The target is N-alpha-acetyltransferase 30 from Trichomonascaceae.

Target sequence: MTVILTPYRSDLEEEQVAAISELVAKDLSEPYSVYVYLYFLKEWPGLSFVAMDGDKIIGTIVCSLRSHHERRLRGYIAMLTVHEDYRGHGYAKQLIKAAVENLAAKGADEVTLETEVTNFAALNLYQNMGFIRAKRYHRYYLNTSDAFRLILPLTKKSTIPLAFLEPSIETSFMDKLKNASIA

Starting minibinder sequence: MSEKDRVSPENIEKAREFIEKNKKNISPTLQETAGLMLKEVEESGSKKHFFALLHFLSIHFEGVGDLF

Predicted structure:
Amino acid sequence: MTVILTPYRSDLEEEQVAAISELVAKDLSEPYSVYVYLYFLKEWPGLSFVAMDGDKIIGTIVCSLRSHHERRLRGYIAMLTVHEDYRGHGYAKQLIKAAVENLAAKGADEVTLETEVTNFAALNLYQNMGFIRAKRYHRYYLNTSDAFRLILPLTKKSTIPLAFLEPSIETSFMDKLKNASIA
Amino acid sequence: MSEKDRVSPENIEKAREFIEKNKKNISPTLQETAGLMLKEVEESGSKKHFFALLHFLSIHFEGVGDLF
């Protein structure tokens, strides 16, 4: 078994998109529909990576890079997944490393993501790679779970000084929607 | 699907109007994605699909939650 990491290529057609869509669809904890991940792949070509076992896509990391408050460039990990049969081999760490190095080369000052506060495996993985808990969002997910926002500072423009503060609890966008009358 | 899992046509229309109002200020890719997600909501009536659409819009716009 030889798994290689390769950048997602915008010239790879419906087969690659379908395989990514299938992989994403199996991850029931993801906050976004598959259309959102396809949006990221189209809007920020060259920021995302796939892990390949032969012709089979067995993992992906989907990223964006945007100006944040017009002061810094913020990389964002919208999605990280590894096929369940390939977990425990370090592929998630390799995908994160590749994505972060690429974002840094493109001028990112920091990289952020959200993950469920009870997802101890993800928290350990990211924290061992230098990510810090920056914020906690109340009832961020449909299942009423809170999320941590994690941040990896890359340059002095990052919010490193704020990262030493305890994460605050904030009302999330999703919590506001759940309280609204939309039925 | 139970009625508690459905979104009202009125709220779907509010989302449609919000997208239309802002379409000149967003990329063609964002317009296409929002359109596909809105179509999914219209066909299913599902709160799950509706929340996914509104969460997506909140990436790009402030005050989406206040619209409802």

Every structure and every gain, loss or neutral result described here is computed, not measured.

What does phenylalanine in place of the binder's Leu54, in helix 3, do?

Prediction: The edit is predicted to be neutral, so the starting design remains the current lead. Leucine rests against target Phe173 and Leu177, whereas phenylalanine finds no steady partner, and several contacts with target Ile182 disappear. This patch may contribute little.

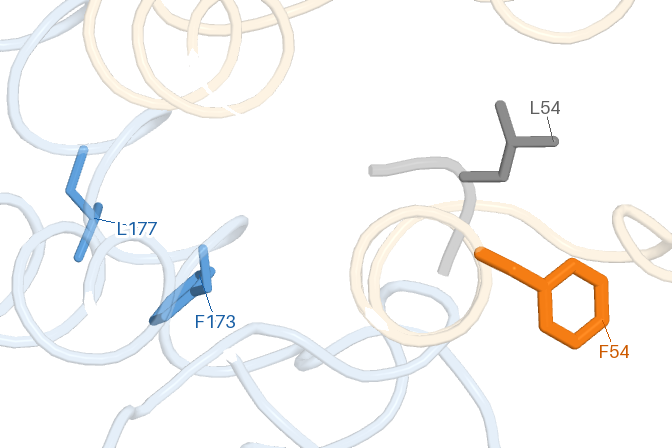
Phenylalanine (orange) in place of Leu54 (gray), with target Phe173 and Leu177 (blue). Here and below, any dashes link polar atoms that lie close in one sampled model; the text counts only contacts that most of the models share.

How does a candidate fare with tyrosine in place of Thr29 and proline in place of Leu36, both in binder helix 2?

Prediction: Predicted affinity decreases sharply, and both edits are dropped. Thr29 hydrogen-bonds to target Glu43 and Leu36 touches target Tyr35, but the candidate cannot be placed reliably. Proline may disrupt the helix, or tyrosine may crowd the interface.

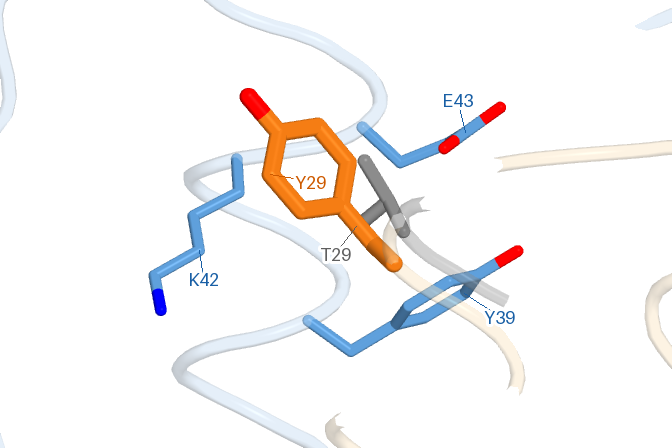
Tyrosine in place of Thr29, with target Tyr39, Lys42 and Glu43.

What about valine in place of Glu32 in binder helix 2, with glutamate in place of Lys47 in helix 3?

Prediction: The pair is predicted to be strongly deleterious and is discarded. Glu32 only grazes target Lys42, while Lys47 lies against target Ile182 and Ala183. No dependable arrangement emerges afterward, so the contacts cannot show which edit is responsible.

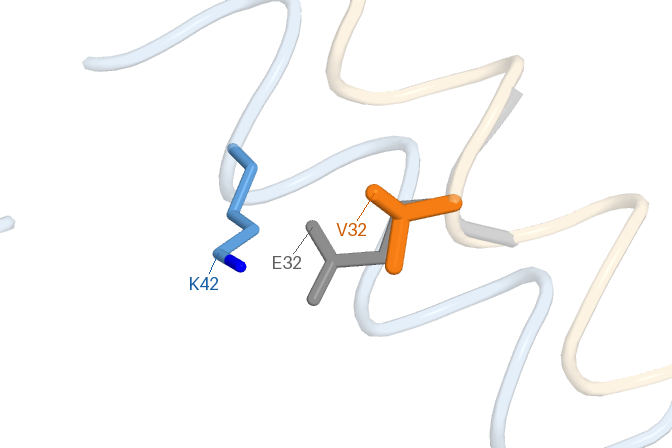
Valine in place of Glu32, overlaid, with target Lys42.

What follows from isoleucine in place of Thr33 in binder helix 2?

Prediction: Predicted binding is greatly reduced, and threonine stays. It nestles against target Tyr35 and Tyr39, and with isoleucine the binder's position becomes uncertain. The larger side chain may not fit beside these rings, or the hydroxyl may matter.

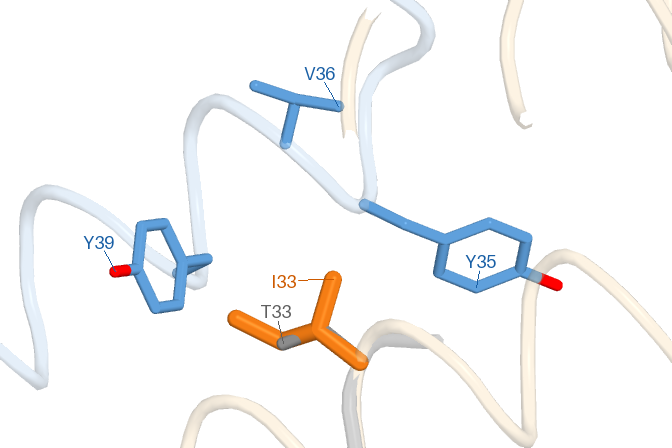
Isoleucine in place of Thr33, overlaid, with target Tyr35, Val36 and Tyr39.

Does glutamate in place of Gly65, in the binder's tail, matter?

Prediction: Predicted binding is essentially unchanged, and the current lead stands. Glycine brushes target Phe173 and Leu177, while glutamate holds no steady contact. The binder shifts and again loses contacts with target Ile182 at no evident cost.

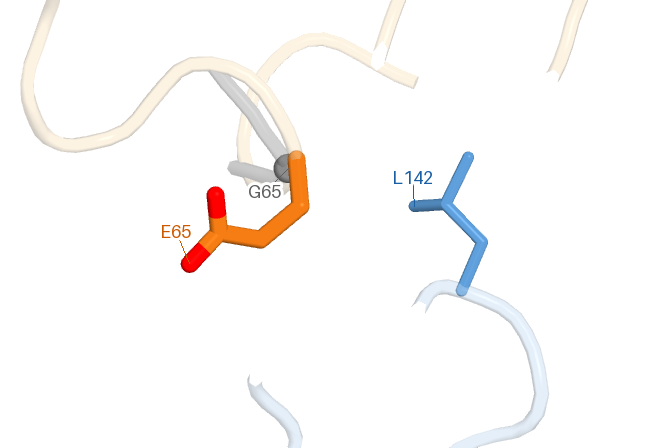
Glutamate in place of Gly65, overlaid, with target Leu142.

What happens with isoleucine in place of Leu54 and leucine in place of His60, in binder helix 3?

Prediction: Predicted affinity decreases steeply, and neither edit is kept. In the current lead, Leu54 meets target Phe173 and Leu177, and His60 hydrogen-bonds to target Tyr39 and Arg66. A leucine side chain cannot make those bonds, but without a trustworthy model of the candidate the cause remains open.

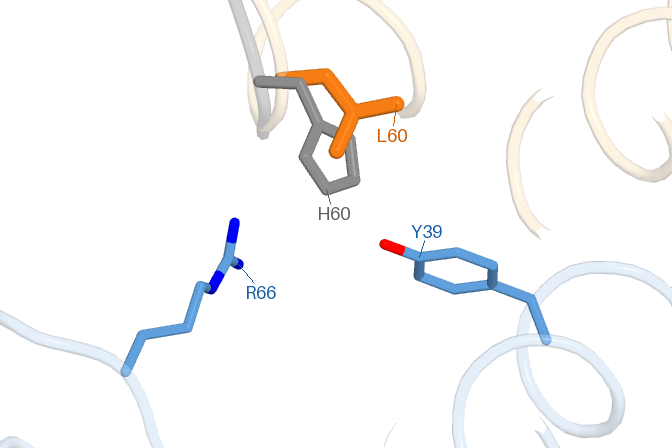
Leucine in place of His60, overlaid, with target Tyr39 and Arg66.

How does arginine in place of His55, in binder helix 3, perform?

Prediction: The edit is predicted to be beneficial, and this candidate becomes the current lead. Histidine hydrogen-bonds to target Tyr140 and touches target Tyr32, Phe173 and Met174. Arginine concentrates on Tyr32, both lying against it and hydrogen-bonding to it. A long side chain with a polar tip plausibly suits this tyrosine.

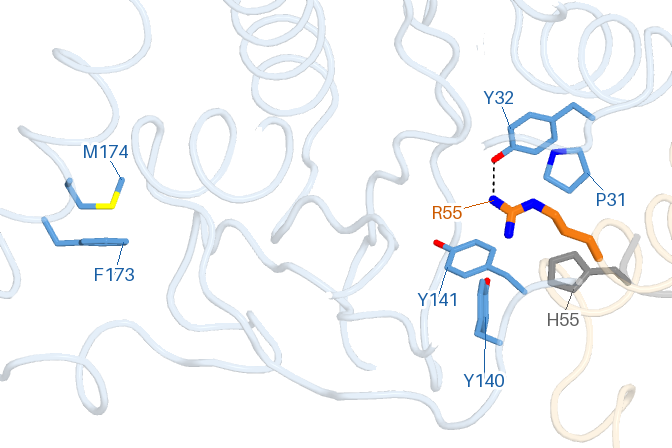
Arginine in place of His55, with target Tyr32, Tyr140, Phe173 and Met174.

What comes of leucine in place of Ala34 in binder helix 2, plus leucine in place of Ile59 in helix 3?

Prediction: Predicted binding is improved, and both edits carry forward. Position 59 trades target Phe40 for Tyr32 and Tyr76, and binder Arg55 gains contact with target Tyr140. Leucine's shape may fit these rings better. Position 34 has no steady target contact either way, but could help indirectly.

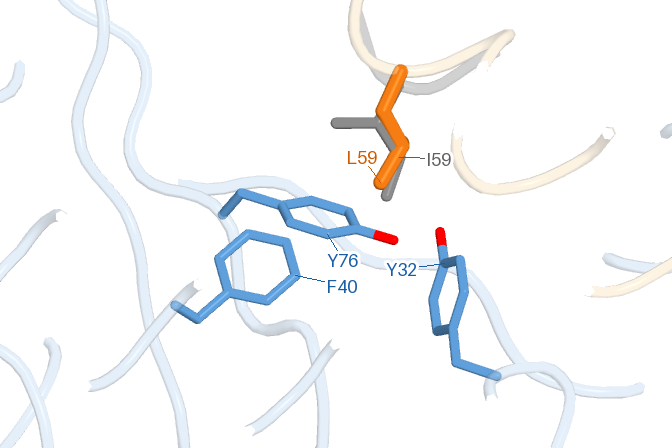
Leucine in place of Ile59, overlaid, with target Tyr32, Phe40 and Tyr76.

What is the effect of isoleucine in place of His60 in binder helix 3, with leucine in place of the terminal Phe68?

Prediction: Predicted affinity increases, and both edits join the current lead. His60 touches target Tyr39 and hydrogen-bonds to target Arg66, which isoleucine only skims. Position 68 loses target Leu177, and binder Ser27 loses its hydrogen bond to target Glu43. However, the binder shifts, bringing its Met37 against target Ser33 and its Phe51 against target Tyr140 and Tyr141. This new packing may outweigh the losses.

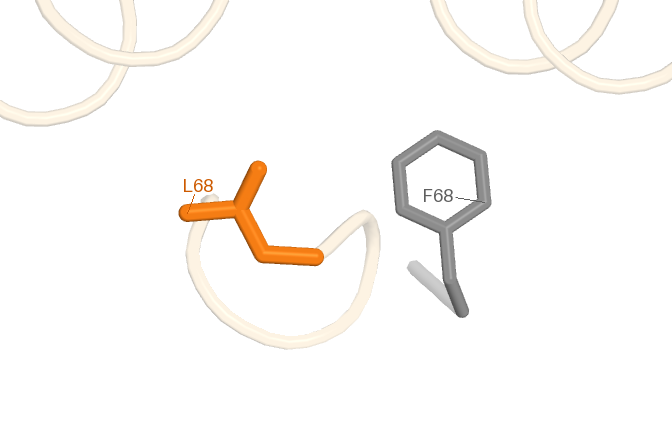
Leucine in place of the binder's Phe68, overlaid.

How does the binder respond to valine in place of its Thr33?

Prediction: Predicted binding is reduced, so threonine remains. Valine still meets target Tyr35 and Tyr39, and binder Lys47 gains target Leu142, but binder Glu40, Phe51 and Ala52 lose target Tyr35, Tyr140 and Tyr32, respectively. Valine is about threonine's size and, like isoleucine, lacks a hydroxyl, suggesting that polarity matters here.

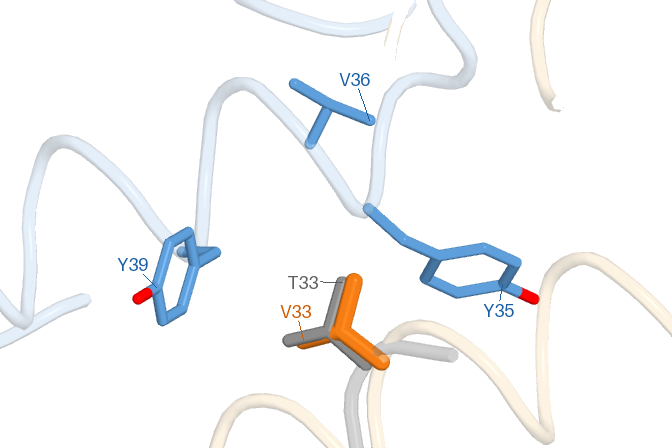
Valine in place of Thr33, with target Tyr35, Val36 and Tyr39.

What does tryptophan in place of Phe56, in binder helix 3, bring?

Prediction: The edit is predicted to be severely deleterious and is set aside. Phenylalanine sits among target Tyr32, Val36, Tyr39 and Phe40, while tryptophan yields no convincing complex. Its double ring is probably too bulky for this hydrophobic pocket.

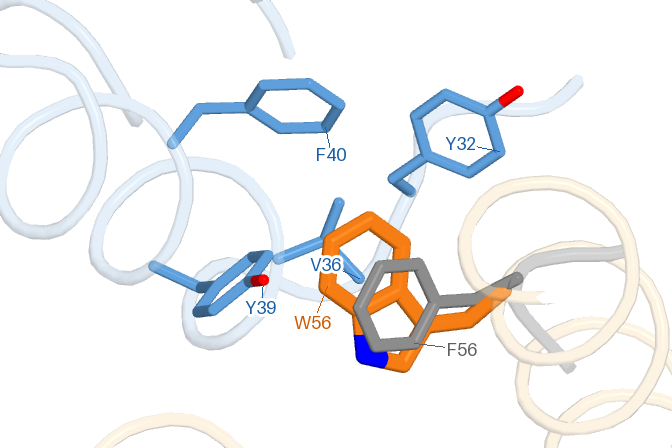
Tryptophan in place of Phe56, with target Tyr32, Val36, Tyr39 and Phe40.

What results from isoleucine in place of Met37 in binder helix 2, with histidine in place of Phe51 in helix 3?

Prediction: Predicted affinity increases, making this candidate the current lead. Isoleucine keeps methionine's contacts with target Ser33 and Tyr35 but loses Val36. Histidine, like phenylalanine, lies against target Tyr141 and Leu142, and adds hydrogen bonds to the target backbone at Tyr140 and Leu142. A polar ring may suit this loop, although neither edit is tested alone.

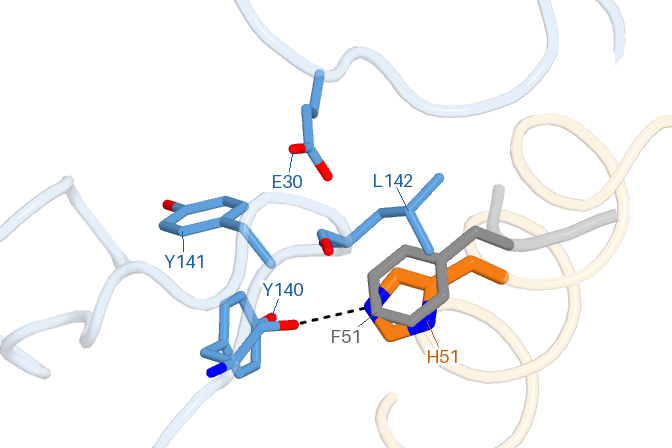
Histidine in place of Phe51, with target Glu30, Tyr140, Tyr141 and Leu142.

And what of leucine in place of the binder's Phe56?

Prediction: Predicted binding is much reduced, and phenylalanine is retained. Leucine reaches target Tyr32 and Val36 but misses Tyr39 and Phe40. Target Glu30 gains a hydrogen bond with binder His51 and a salt bridge with binder Arg55, which apparently cannot compensate. Taken with the tryptophan result, this suggests a pocket sized for phenylalanine.

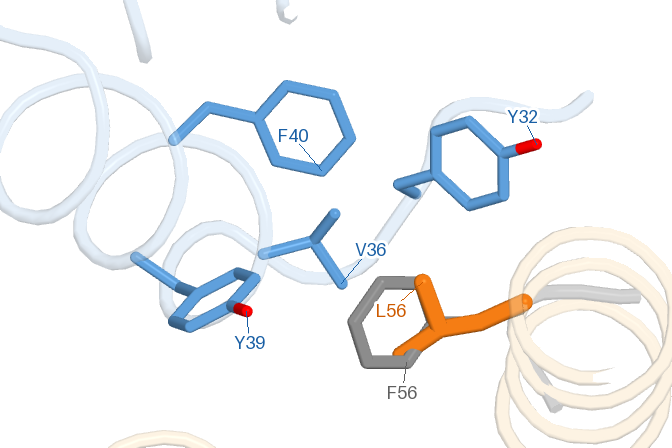
Leucine in place of Phe56, with target Tyr32, Val36, Tyr39 and Phe40.

How do methionine in place of Lys48 in binder helix 3 and lysine in place of Leu67 in the tail fare together?

Prediction: The pair is predicted to be neutral and is not adopted. Lys48 lightly touches target Leu142, and methionine adds only glancing contacts with target Ser29 and Glu30. Position 67 has no lasting target partner in either form, so both sites seem peripheral.

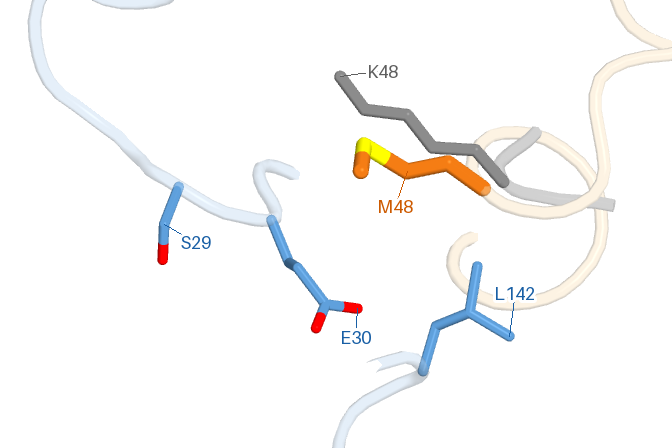
Methionine in place of Lys48, with target Ser29, Glu30 and Leu142.

What if the binder's tail carries glutamate in place of Gly63 and serine in place of Asp66?

Prediction: Predicted binding is about unchanged, and the current lead stays. Position 63 loses its backbone hydrogen bond with target His69, while position 66 remains unengaged. Binder Leu68 gains contact with target Tyr140, which may offset the loss.

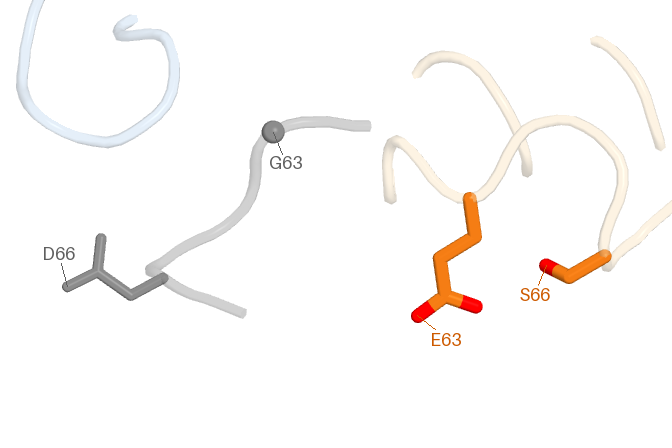
Glutamate in place of Gly63 and serine in place of Asp66, overlaid.

What happens with glycine in place of Ala52 and histidine in place of Arg55, in binder helix 3?

Prediction: Predicted affinity decreases greatly, and both edits are rejected. Arg55 hydrogen-bonds to the backbone of target Glu30 and lies along target Tyr32, Tyr140 and Tyr141. In the shifted complex, histidine bonds to the Tyr140 backbone instead, gaining target Pro31 but losing Tyr141. Glycine gives up a faint contact with target Ser33 and may loosen the helix. Either edit could be responsible.

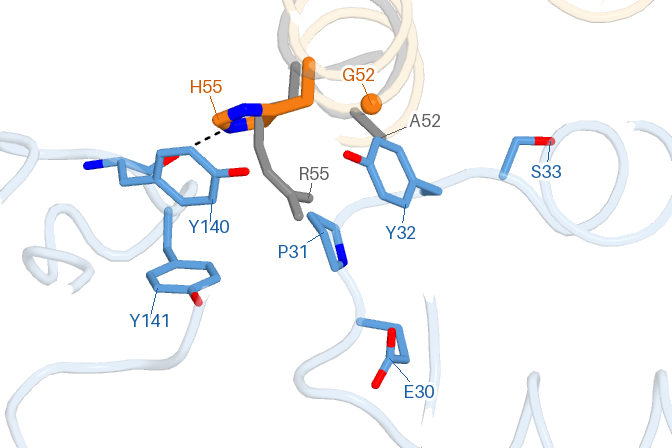
Glycine in place of Ala52 and histidine in place of Arg55, with target Glu30, Pro31, Tyr32, Ser33, Tyr140 and Tyr141.

The best design overall carries Leu34, Ile37, His51, Arg55, Leu59, Ile60 and Leu68, and its predicted binding is greatly improved over the start.

Its sequence: MSEKDRVSPENIEKAREFIEKNKKNISPTLQETLGLILKEVEESGSKKHFHALLRFLSLIFEGVGDLL

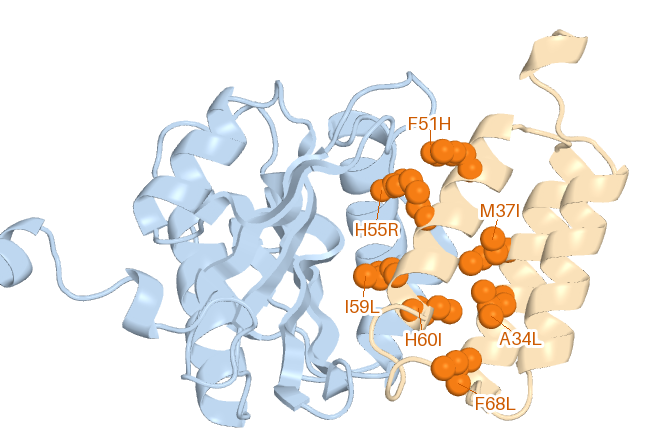
The final complex, with the target pale blue, the binder pale orange and the edited side chains as orange spheres.

The predictions favor a binder whose helices 2 and 3 cover the target's tyrosine-rich surface. Binder position 56 prefers phenylalanine, among target Tyr32, Val36, Tyr39 and Phe40, and position 33 prefers the small, polar threonine beside target Tyr35 and Tyr39. Arginine at 55 combines packing against tyrosines with a hydrogen bond to the target backbone. Histidine at 51, bonding to the target's Tyr140 and Leu142 backbone, and aliphatic side chains at 37, 59 and 60 are also favored, though each is supported only as part of a pair. In the modelled complex, binder Glu40 hydrogen-bonds to target Ser33, and binder Glu62 forms salt bridges with target Arg74 and Arg149.

The predictions argue against a larger or smaller side chain at binder position 56 and a nonpolar one at 33, and, less certainly, against proline or glycine within these helices. Contacts with the target's C-terminal stretch around Ile182 appear dispensable.